# Point mutations in a nanobody against a Lactococcus mRNA interferase

The target was an mRNA interferase from Lactococcus.

Target sequence: MTQIKQGDIIIANLNPKQGHEQQGFRPLLVLSNDIVDQYSNVVIVAPISSTERRLPLYIDLPKNLKTNGVVLLDQLTTIDYRSRGAKKAEAVSKEFLQEVLDVAQRIFKI

Starting nanobody (VHH), numbered sequentially along the chain: QVQLQESGGGLVQAGGSLRLSCAASGRTDSIKVSGWFRQAPGKEREFVAAVFLSTDITYNADSVKGRFTISRDNAKNTVSLQMNSLKPEDTAVYYCAASLVLETNEPAFDYWGQGTQVTVSS

Backbone model:
């Protein structure tokens, strides 16, 4: 299993069905830092979508990546990527990651 | 807008191998995920394998892990499924499918081939 770090784009199964296997893998941007994984064995991710729709919490991926799409910061979720078949596709730049995190933190401000 | 054509099906003895190919035509530059599904008589269609075309990351169903390999052939717009160590329970119609979105859920696949029969005899 490849070690997953903040700023990685991974492909993992977000919605496994109970009692039936569902192969619903999709790209996700890892937002949480290593401390969350270290202590809780999970990461916090935002899905990446092919949607053409744009809302204030949607951020376009840079054009130079293999992965294309829109990061959906209104759909943050927590996953145990070790049990969900995660594979790393690539990592975003630190500059892009900071941009995403700056927007994401706004949803938690009073 | 996308047409898919499977080839390579047939009759094979248990323990044997078979290679399926799927040729895509039309607006193939819009395909994000290619996959293989299969359906045995009287059963629901089930996921077999998928490849994310921009990253070449692949996934296999647990029932075929270690035996089947999905790959992109260097022939343009072709995806293949190498099936080794075949068992009678692999007998099914195999369908090639393509998705324009970055997901492998069966509903995400909008384009399907006609299917090719694979029969594994004991």
């Amino acid at each position: 299993m490849t070690q997953i770090k903040q700023g990685d784009i991974i492909i993992a199964n977000l919605n496994p069905k109970q009692g039936h296997e569902q192969q619903g893998f999709r790209p996700l941007l890892v937002l949480s830092n290593d401390i969350v994984d270290q202590y809780s064995n999970v990461v916090i991710v935002a899905p990446i979508s092919s949607t053409e729709r744009r809302l204030p919490l949607y951020i376009d991926l840079p054009k130079n990546l293999k992965t294309n799409g829109v990061v959906l910061l209104d759909q943050l979720t927590t996953i145990d990527y070790r049990s969900r078949g995660a594979k790393k596709a690539e990592a975003v730049s630190k500059e892009f990651l900071q941009e995403v995190l700056d927007v994401a933190q706004r949803i938690f401000k009073i | 807008q996308v047409q898919l054509q499977e080839s390579g099906g047939g009759l094979v003895q248990a323990g044997g191998s078979l290679r399926l190919s799927c040729a895509a035509s039309g607006r193939t530059d819009s395909i994000k995920v290619s996959g293989w599904f299969r359906q045995a008589p009287g059963k629901e269609r089930e996921f077999v394998a998928a490849v994310f075309l921009s990253t070449d990351i692949t996934y296999n169903a647990d029932s075929v892990k270690g035996r089947f390999t999905i790959s992109r052939d260097n022939a343009k717009n072709t995806v293949s499924l190498q099936m080794n160590s075949l068992k009678p329970e692999d007998t099914a119609v195999y369908y090639c499918a393509a998705s324009l979105v970055l997901e492998t859920n069966e509903p995400a696949f909008d384009y399907w081939g006609q299917g090719t029969q694979v029969t594994v005899s004991s």

All structures and binding outcomes described here were predicted by computation, and none came from an assay.

## Trial 1: Y59->Q

Y59->Q, in the binder's CDR2, was a predicted loss for binding relative to its parent, the starting design. The tyrosine had hydrogen-bonded to the backbone of target I11 and G85 and rested against target I11, F25 and K87. The glutamine variant could not be placed reliably on the target. Losing the ring's packing may have mattered in this particular parent, but no dependable contacts were available to confirm it. The starting design was kept.

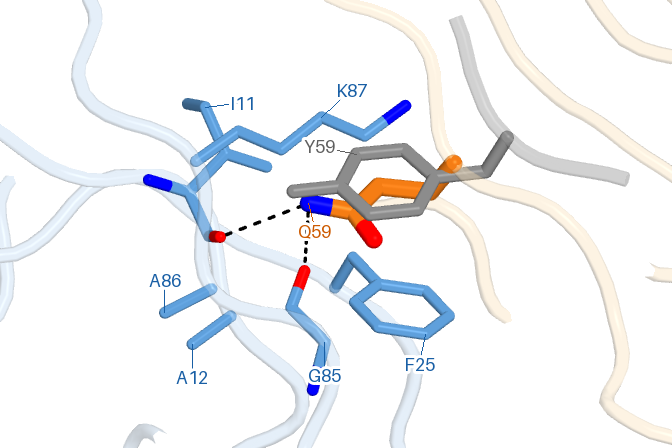
Y59->Q, with the old side chain in gray, the new one in orange, and target residues including I11, F25, G85 and K87 in blue. The close-ups each come from a single predicted structure, whose polar contacts are dashed; only those that persist from model to model count as bonds in the text.

## Trial 2: T55->V

T55->V, in CDR2, was predicted to be favorable for binding. The threonine had only grazed target I11, K66, T67 and A89, whereas valine packed against K66 and A89. Elsewhere, binder D62 gained a hydrogen bond to target Q22.

Valine has the branched shape of threonine with a methyl in place of the hydroxyl. That probably suited a patch formed by an alanine and a lysine, whose side chain is largely hydrocarbon. This variant became the parent.

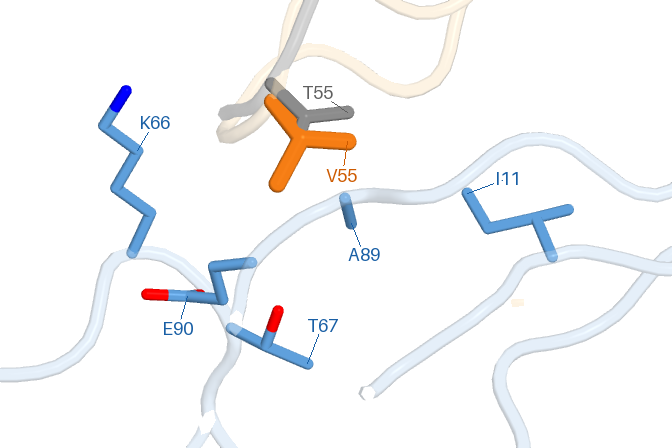
T55->V beside target I11, K66, T67, A89 and E90.

## Trial 3: T104->S

Compared with the parent, T104->S in CDR3 was computed to be far worse. The threonine side chain had hydrogen-bonded to the backbone of target G24 and F25, and its main chain had paired with that of F25. No reliable binding geometry emerged with serine. Because serine keeps both the hydroxyl and the main-chain groups, those bonds did not explain so large a loss. T104 was retained.

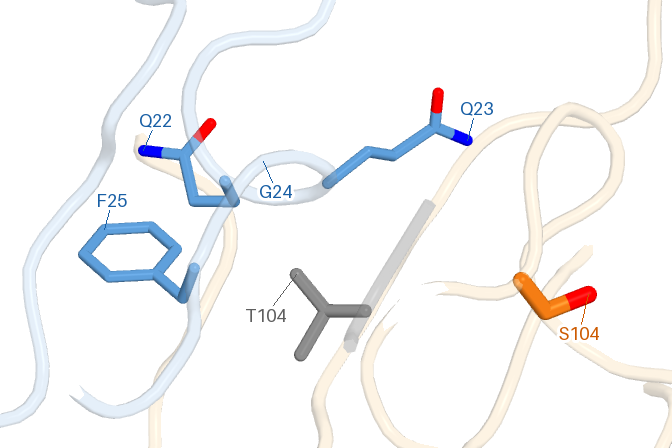
T104->S near target Q22, Q23, G24 and F25, with the variant overlaid on the parent's pose.

## Trial 4: F52->W

The F52->W variant, altered in CDR2, lost much of its predicted affinity. The phenylalanine had lain against target I11, F25 and R26, and with tryptophan the binder's placement became uncertain. Tryptophan is also aromatic, but it is larger and carries a polar NH, so the result suggested that this surface needed a closer match to the phenyl ring. The parent was unchanged.

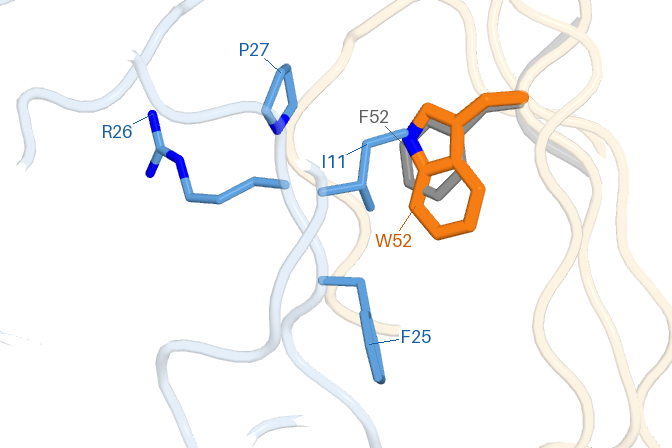
F52->W with target I11, F25, R26 and P27.

## Trial 5: T104->P

Against this target, T104->P in CDR3 was modelled as unfavorable. The threonine's hydrogen bonds to target G24 and F25 disappeared, and the binder shifted so that the proline sat against target P47 and L72. In the new arrangement, binder F37 met target Q22, and the backbone of binder L102 hydrogen-bonded with target S50. However, binder E103 lost its packing and salt bridge with target R26, and binder D62 lost its bond to target Q22.

Proline lacks a backbone NH and restricts loop geometry, which may have prevented the main-chain pairing with target F25. The mutation was dropped.

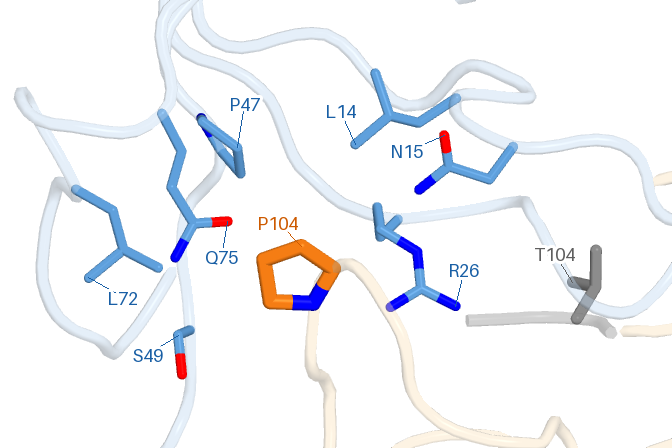
T104->P near target R26, P47 and L72, with the parent overlaid on the new pose.

## Trial 6: T58->I

T58->I, in CDR2, amounted to a loss in predicted binding. Both residues hydrogen-bonded to target K87 through their own backbone, so the larger, nonpolar side chain added no contact. The bond from binder D62 to target Q22 was lost, but the contacts at position 58 itself did not explain the decline. The parent kept T58.

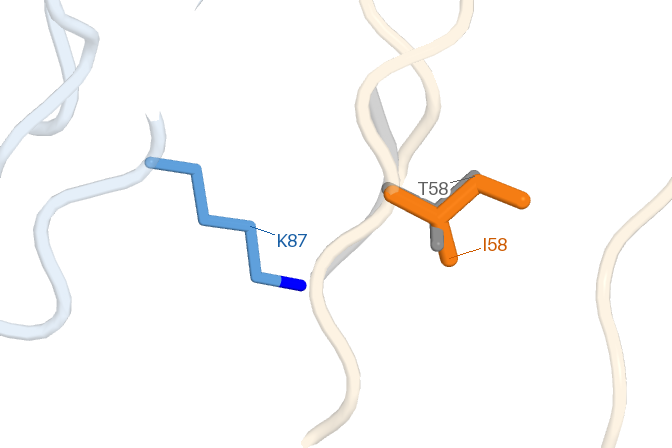
T58->I next to target K87.

## Trial 7: T104->G

T104->G, in CDR3, was predicted to be about neutral for binding. Glycine preserved the main-chain hydrogen bond with target F25 while giving up the threonine's side-chain bonds to target G24 and F25. Binder N105 also lost its bond to the backbone of target G24, as did binder D62 to target Q22.

This suggested that backbone pairing mattered more here than the hydroxyl, although it left unexplained why serine had fared so much worse than glycine. With no gain, the mutation was not carried forward.

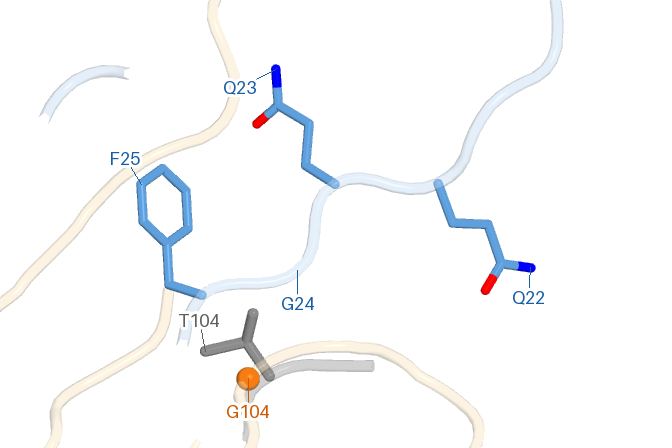
T104->G alongside target Q22, Q23, G24 and F25.

## Trial 8: F52->Q

Relative to the parent, F52->Q in CDR2 gave far worse predicted binding. The phenyl ring that had covered target I11, F25 and R26 was replaced by a flexible, polar amide, and no dependable complex was obtained. Together with the tryptophan result, this pointed to a need for a nonpolar side chain of about phenylalanine's size. F52 stayed.

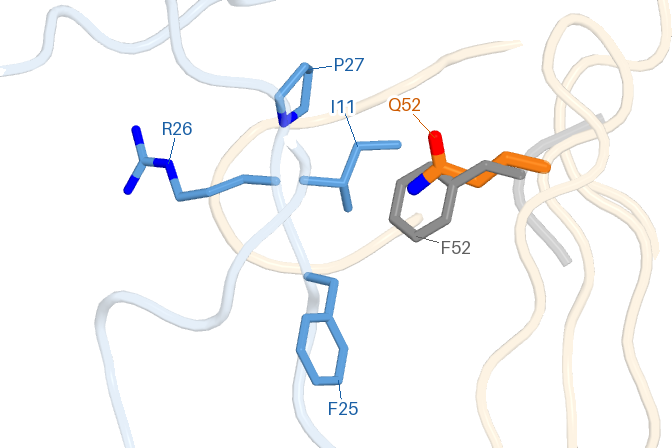
F52->Q beside target I11, F25, R26 and P27.

## Trial 9: V55->A

The V55->A variant, changed in CDR2, showed a large drop in computed affinity. Valine had been in contact with target K66 and A89, while the alanine variant had no well-defined position on the target. Alanine is nonpolar but lacks valine's branches, so it was probably too short to fill the same space. V55 was kept.

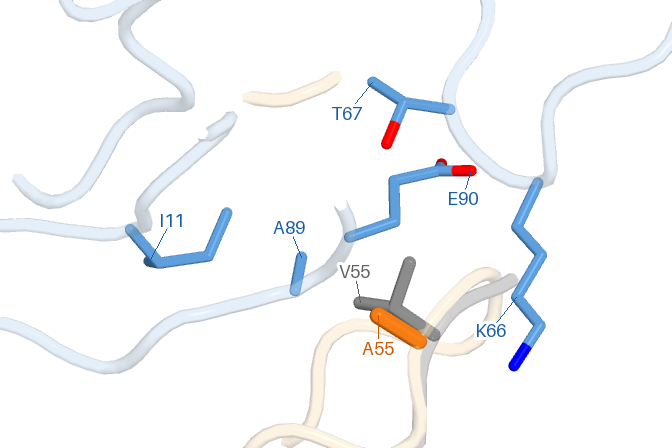
V55->A with target I11, K66, T67, A89 and E90.

## Trial 10: Y59->H

Y59->H, in CDR2, had an unfavorable predicted effect on binding to the target. Histidine maintained the tyrosine's packing against target I11, F25 and K87 but did not form its hydrogen bonds to the backbone of target I11 and G85. Binder D62 also lost its bond to target Q22, and binder E103 no longer packed against target R26.

The shorter ring may have been unable to bring a polar group within reach of the target backbone. The parent remained as it was.

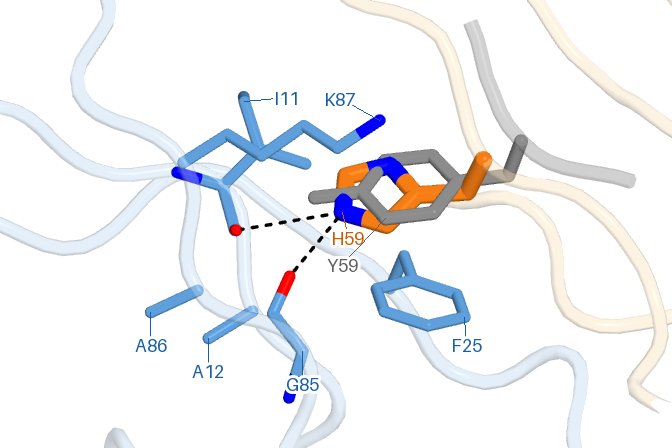
Y59->H among target residues including I11, F25, G85 and K87.

## Trial 11: Y59->Q

Y59->Q, now made in the CDR2 of the parent carrying V55, was a predicted gain for binding. Glutamine reproduced the tyrosine's hydrogen bonds to the backbone of target I11 and G85 and still lay against target F25 and K87, though no longer against I11. The binder's framework residue F47 came into contact with target F25, while binder D62 lost its bond to target Q22.

The flexible amide apparently reached backbone groups that histidine had missed. The same mutation had been unfavorable in trial 1, and the two parents differed only at position 55. One possible reading was that V55 steadied CDR2 enough for the aromatic ring to become dispensable. The variant with V55 and Q59 became the parent.

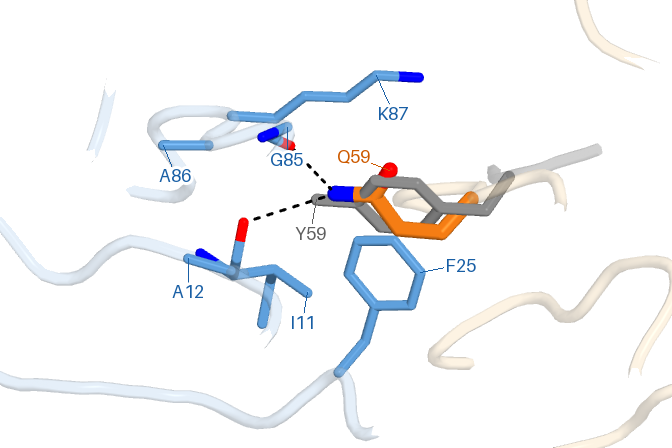
Y59->Q with target residues including I11, F25, G85 and K87.

## Trial 12: V101->I

V101->I, in CDR3, was computed to favor binding. Valine and isoleucine both rested against target S50, and no new partner appeared. The extra carbon may have made that contact snugger, although the contacts alone did not establish a cause. I101 joined V55 and Q59 in the new parent.

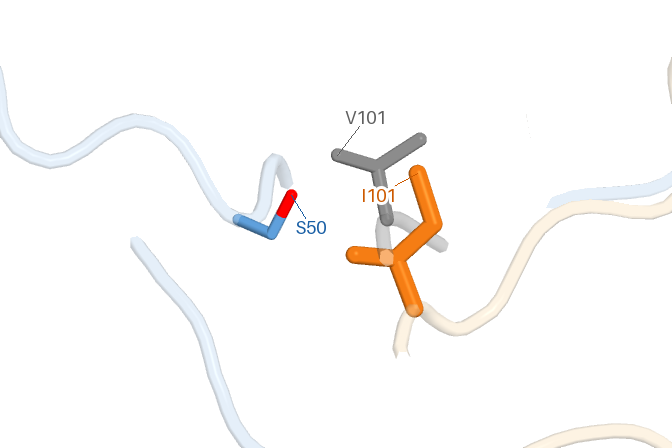
V101->I next to target S50.

## Trial 13: S54->N

Set against the parent, S54->N in CDR2 was predicted to bind far worse. The serine had sat against target K66 and hydrogen-bonded to its backbone. Asparagine made only glancing contact with target K66 and N68, and binder L102 lost its packing against target T67.

Asparagine can also form hydrogen bonds, but its longer, bulkier side chain probably did not fit so close to the target backbone. S54 was retained.

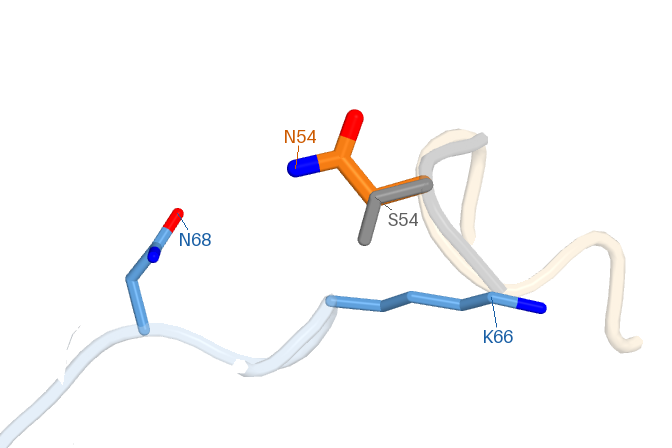
S54->N beside target K66 and N68.

## Trial 14: E103->Y

The E103->Y variant, altered in CDR3, suffered a large loss of modelled affinity. Glutamate had both packed against target R26 and formed a salt bridge with it, whereas tyrosine kept only the packing. An aromatic ring can interact well with arginine, but here it appeared to be a poor substitute for a negative charge. The mutation was discarded.

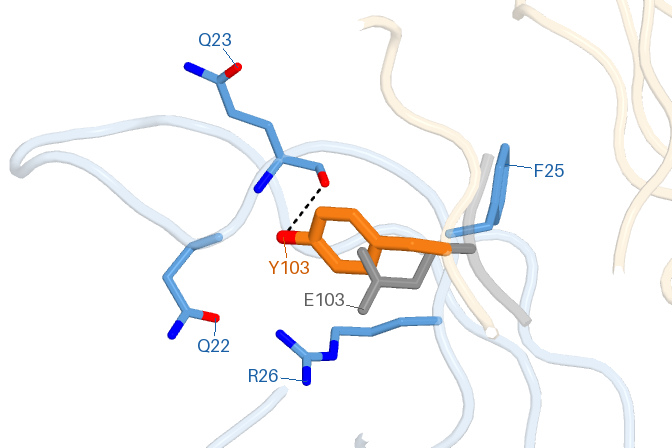
E103->Y with target Q22, Q23, F25 and R26.

## Trial 15: V55->A

V55->A, repeated in CDR2 with Q59 and I101 present, was a large loss for predicted binding. Valine had still been seated against target K66 and A89, and the alanine variant again yielded no trustworthy arrangement. The mutations adopted since trial 9 had evidently not relieved the need for bulk at this position. The parent was unchanged.

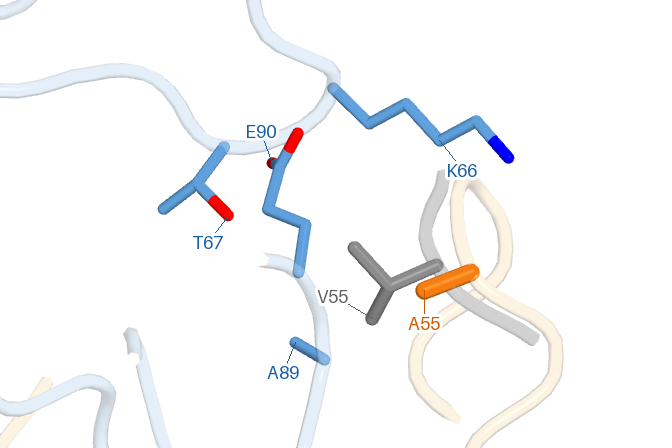
V55->A near target K66, T67, A89 and E90, with the variant overlaid on the parent's pose.

## Trial 16: T104->W

T104->W, in CDR3, was a severe setback for computed binding. In this parent, the threonine had packed against target F25 and hydrogen-bonded to its backbone through both side chain and main chain. The tryptophan variant could not be positioned with confidence. A bulky indole may have obstructed the close approach of the two backbones, although size could not account for the earlier serine result. T104 stayed.

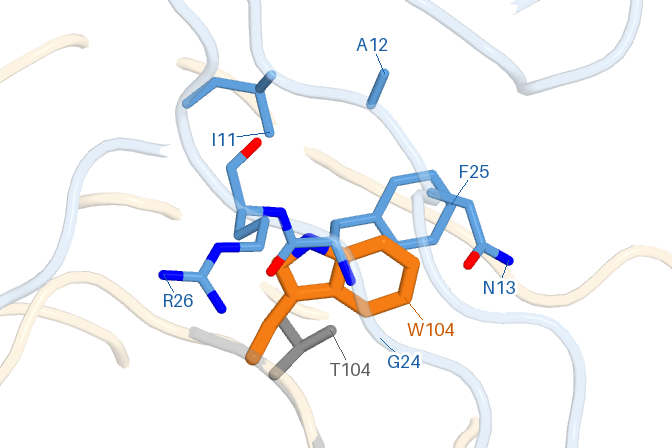
T104->W near target N13, G24, F25 and R26, with the variant superimposed on the parent's pose.

## Trial 17: F52->H

F52->H, in CDR2, was predicted to be strongly unfavorable for binding. The phenylalanine had contacted target I11 and F25 in this parent, and histidine left the binding mode unresolved. Its ring is flat but smaller and more polar, and so was probably a poor partner for these hydrophobic residues. This agreed with the preference for both shape and nonpolar character inferred from tryptophan and glutamine. F52 was kept.

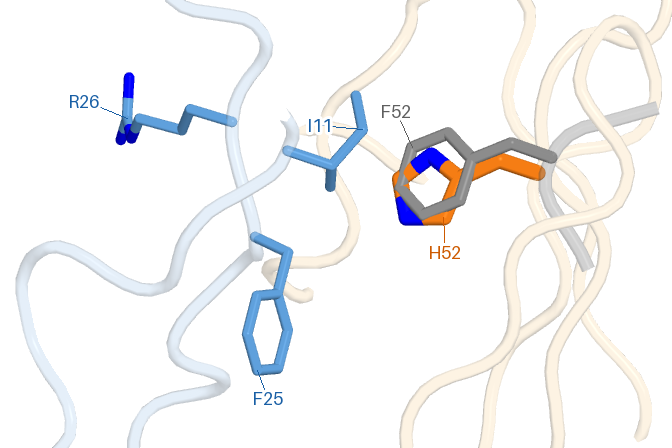
F52->H beside target I11, F25 and R26.

## Trial 18: I57->L

In comparison with the parent, I57->L in CDR2 was modelled as far worse. Isoleucine had nestled against target I11, K87 and A89, and no reliable complex was found with leucine. The two residues have the same size and similar hydrophobicity, so the position of the branch may have mattered, either for packing or for the local backbone shape. The mutation was not adopted.

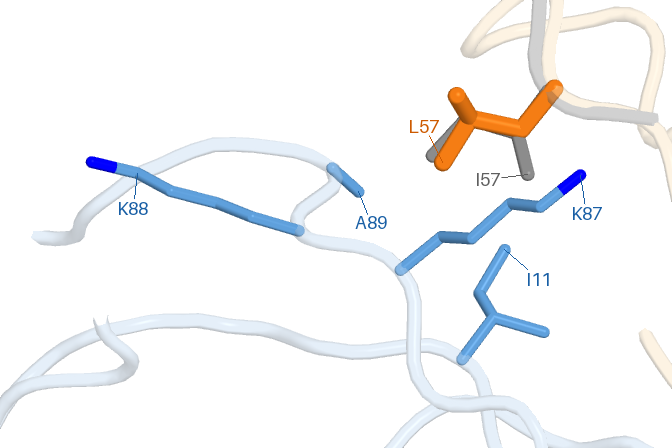
I57->L with target I11, K87, K88 and A89.

## Trial 19: K32->H

The K32->H variant, changed in CDR1, was predicted to lose much of its affinity. The lysine had hydrogen-bonded to target N68 in the starting design but only brushed it in the parent. With histidine, the binder's location on the target was uncertain. So slight a contact did not explain the size of the loss. K32 was retained.

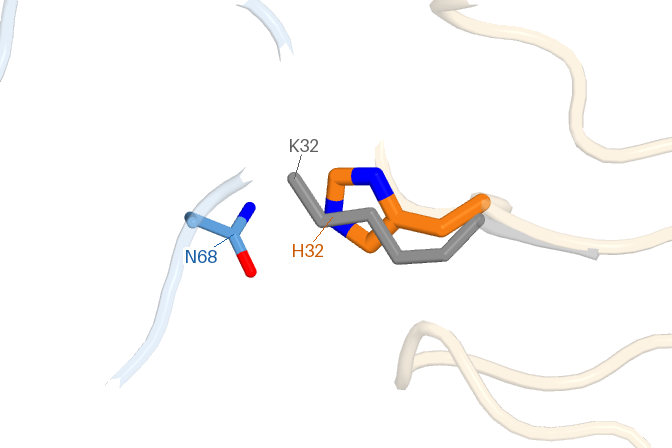
K32->H near target N68, with the variant overlaid on the parent's pose.

## The design carrying T55->V, Y59->Q and V101->I

The best design overall came from trial 12 and combined T55->V, Y59->Q and V101->I. It was predicted to bind far better than the starting nanobody, and its interface was modelled with confidence.

Final sequence: QVQLQESGGGLVQAGGSLRLSCAASGRTDSIKVSGWFRQAPGKEREFVAAVFLSVDITQNADSVKGRFTISRDNAKNTVSLQMNSLKPEDTAVYYCAASLILETNEPAFDYWGQGTQVTVSS

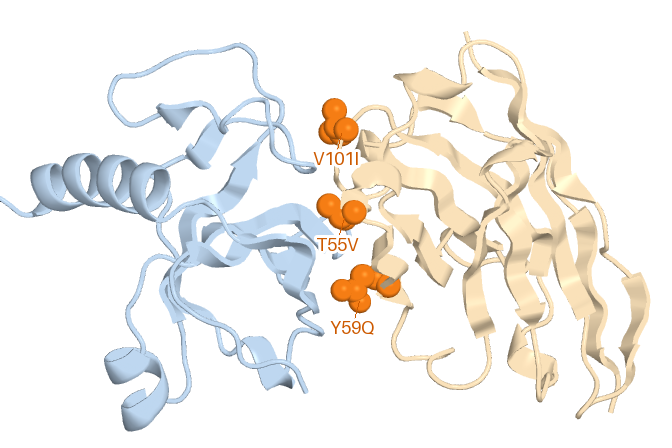
The whole final complex, with the target in pale blue, the binder in pale orange, and the side chains changed by T55->V, Y59->Q and V101->I as orange spheres.

## What the predictions favored against this target

In CDR2, the predictions favored closely fitted nonpolar side chains: F52 against target I11 and F25, V55 against target K66 and A89, and I57 against target I11, K87 and A89. Beside these, they favored polar groups able to reach the target backbone, with a small serine at binder position 54 for target K66 and a longer side chain at position 59 for target I11 and G85. Glutamine surpassed tyrosine there only once V55 was present. Binder T58 bonded to target K87 through its backbone and was preferred to isoleucine.

In CDR3, they favored isoleucine over valine at position 101 against target S50, an acidic residue at 103 opposite target R26, and a residue at 104 that allowed main-chain pairing with target F25. Threonine and glycine served about equally in that role. Binder F47 on target F25, binder L102 on target P27 and T67, and hydrogen bonds from binder R45 and E106 to target Q22 completed the interface, but these positions were not varied.

The predictions argued against larger or more polar residues at binder position 52, a longer side chain at 54, a smaller one at 55, altered branching at 57, histidine at 59, loss of the charge at 103, and proline or tryptophan at 104. T104->S and K32->H were also strongly disfavored, for reasons the contacts did not reveal.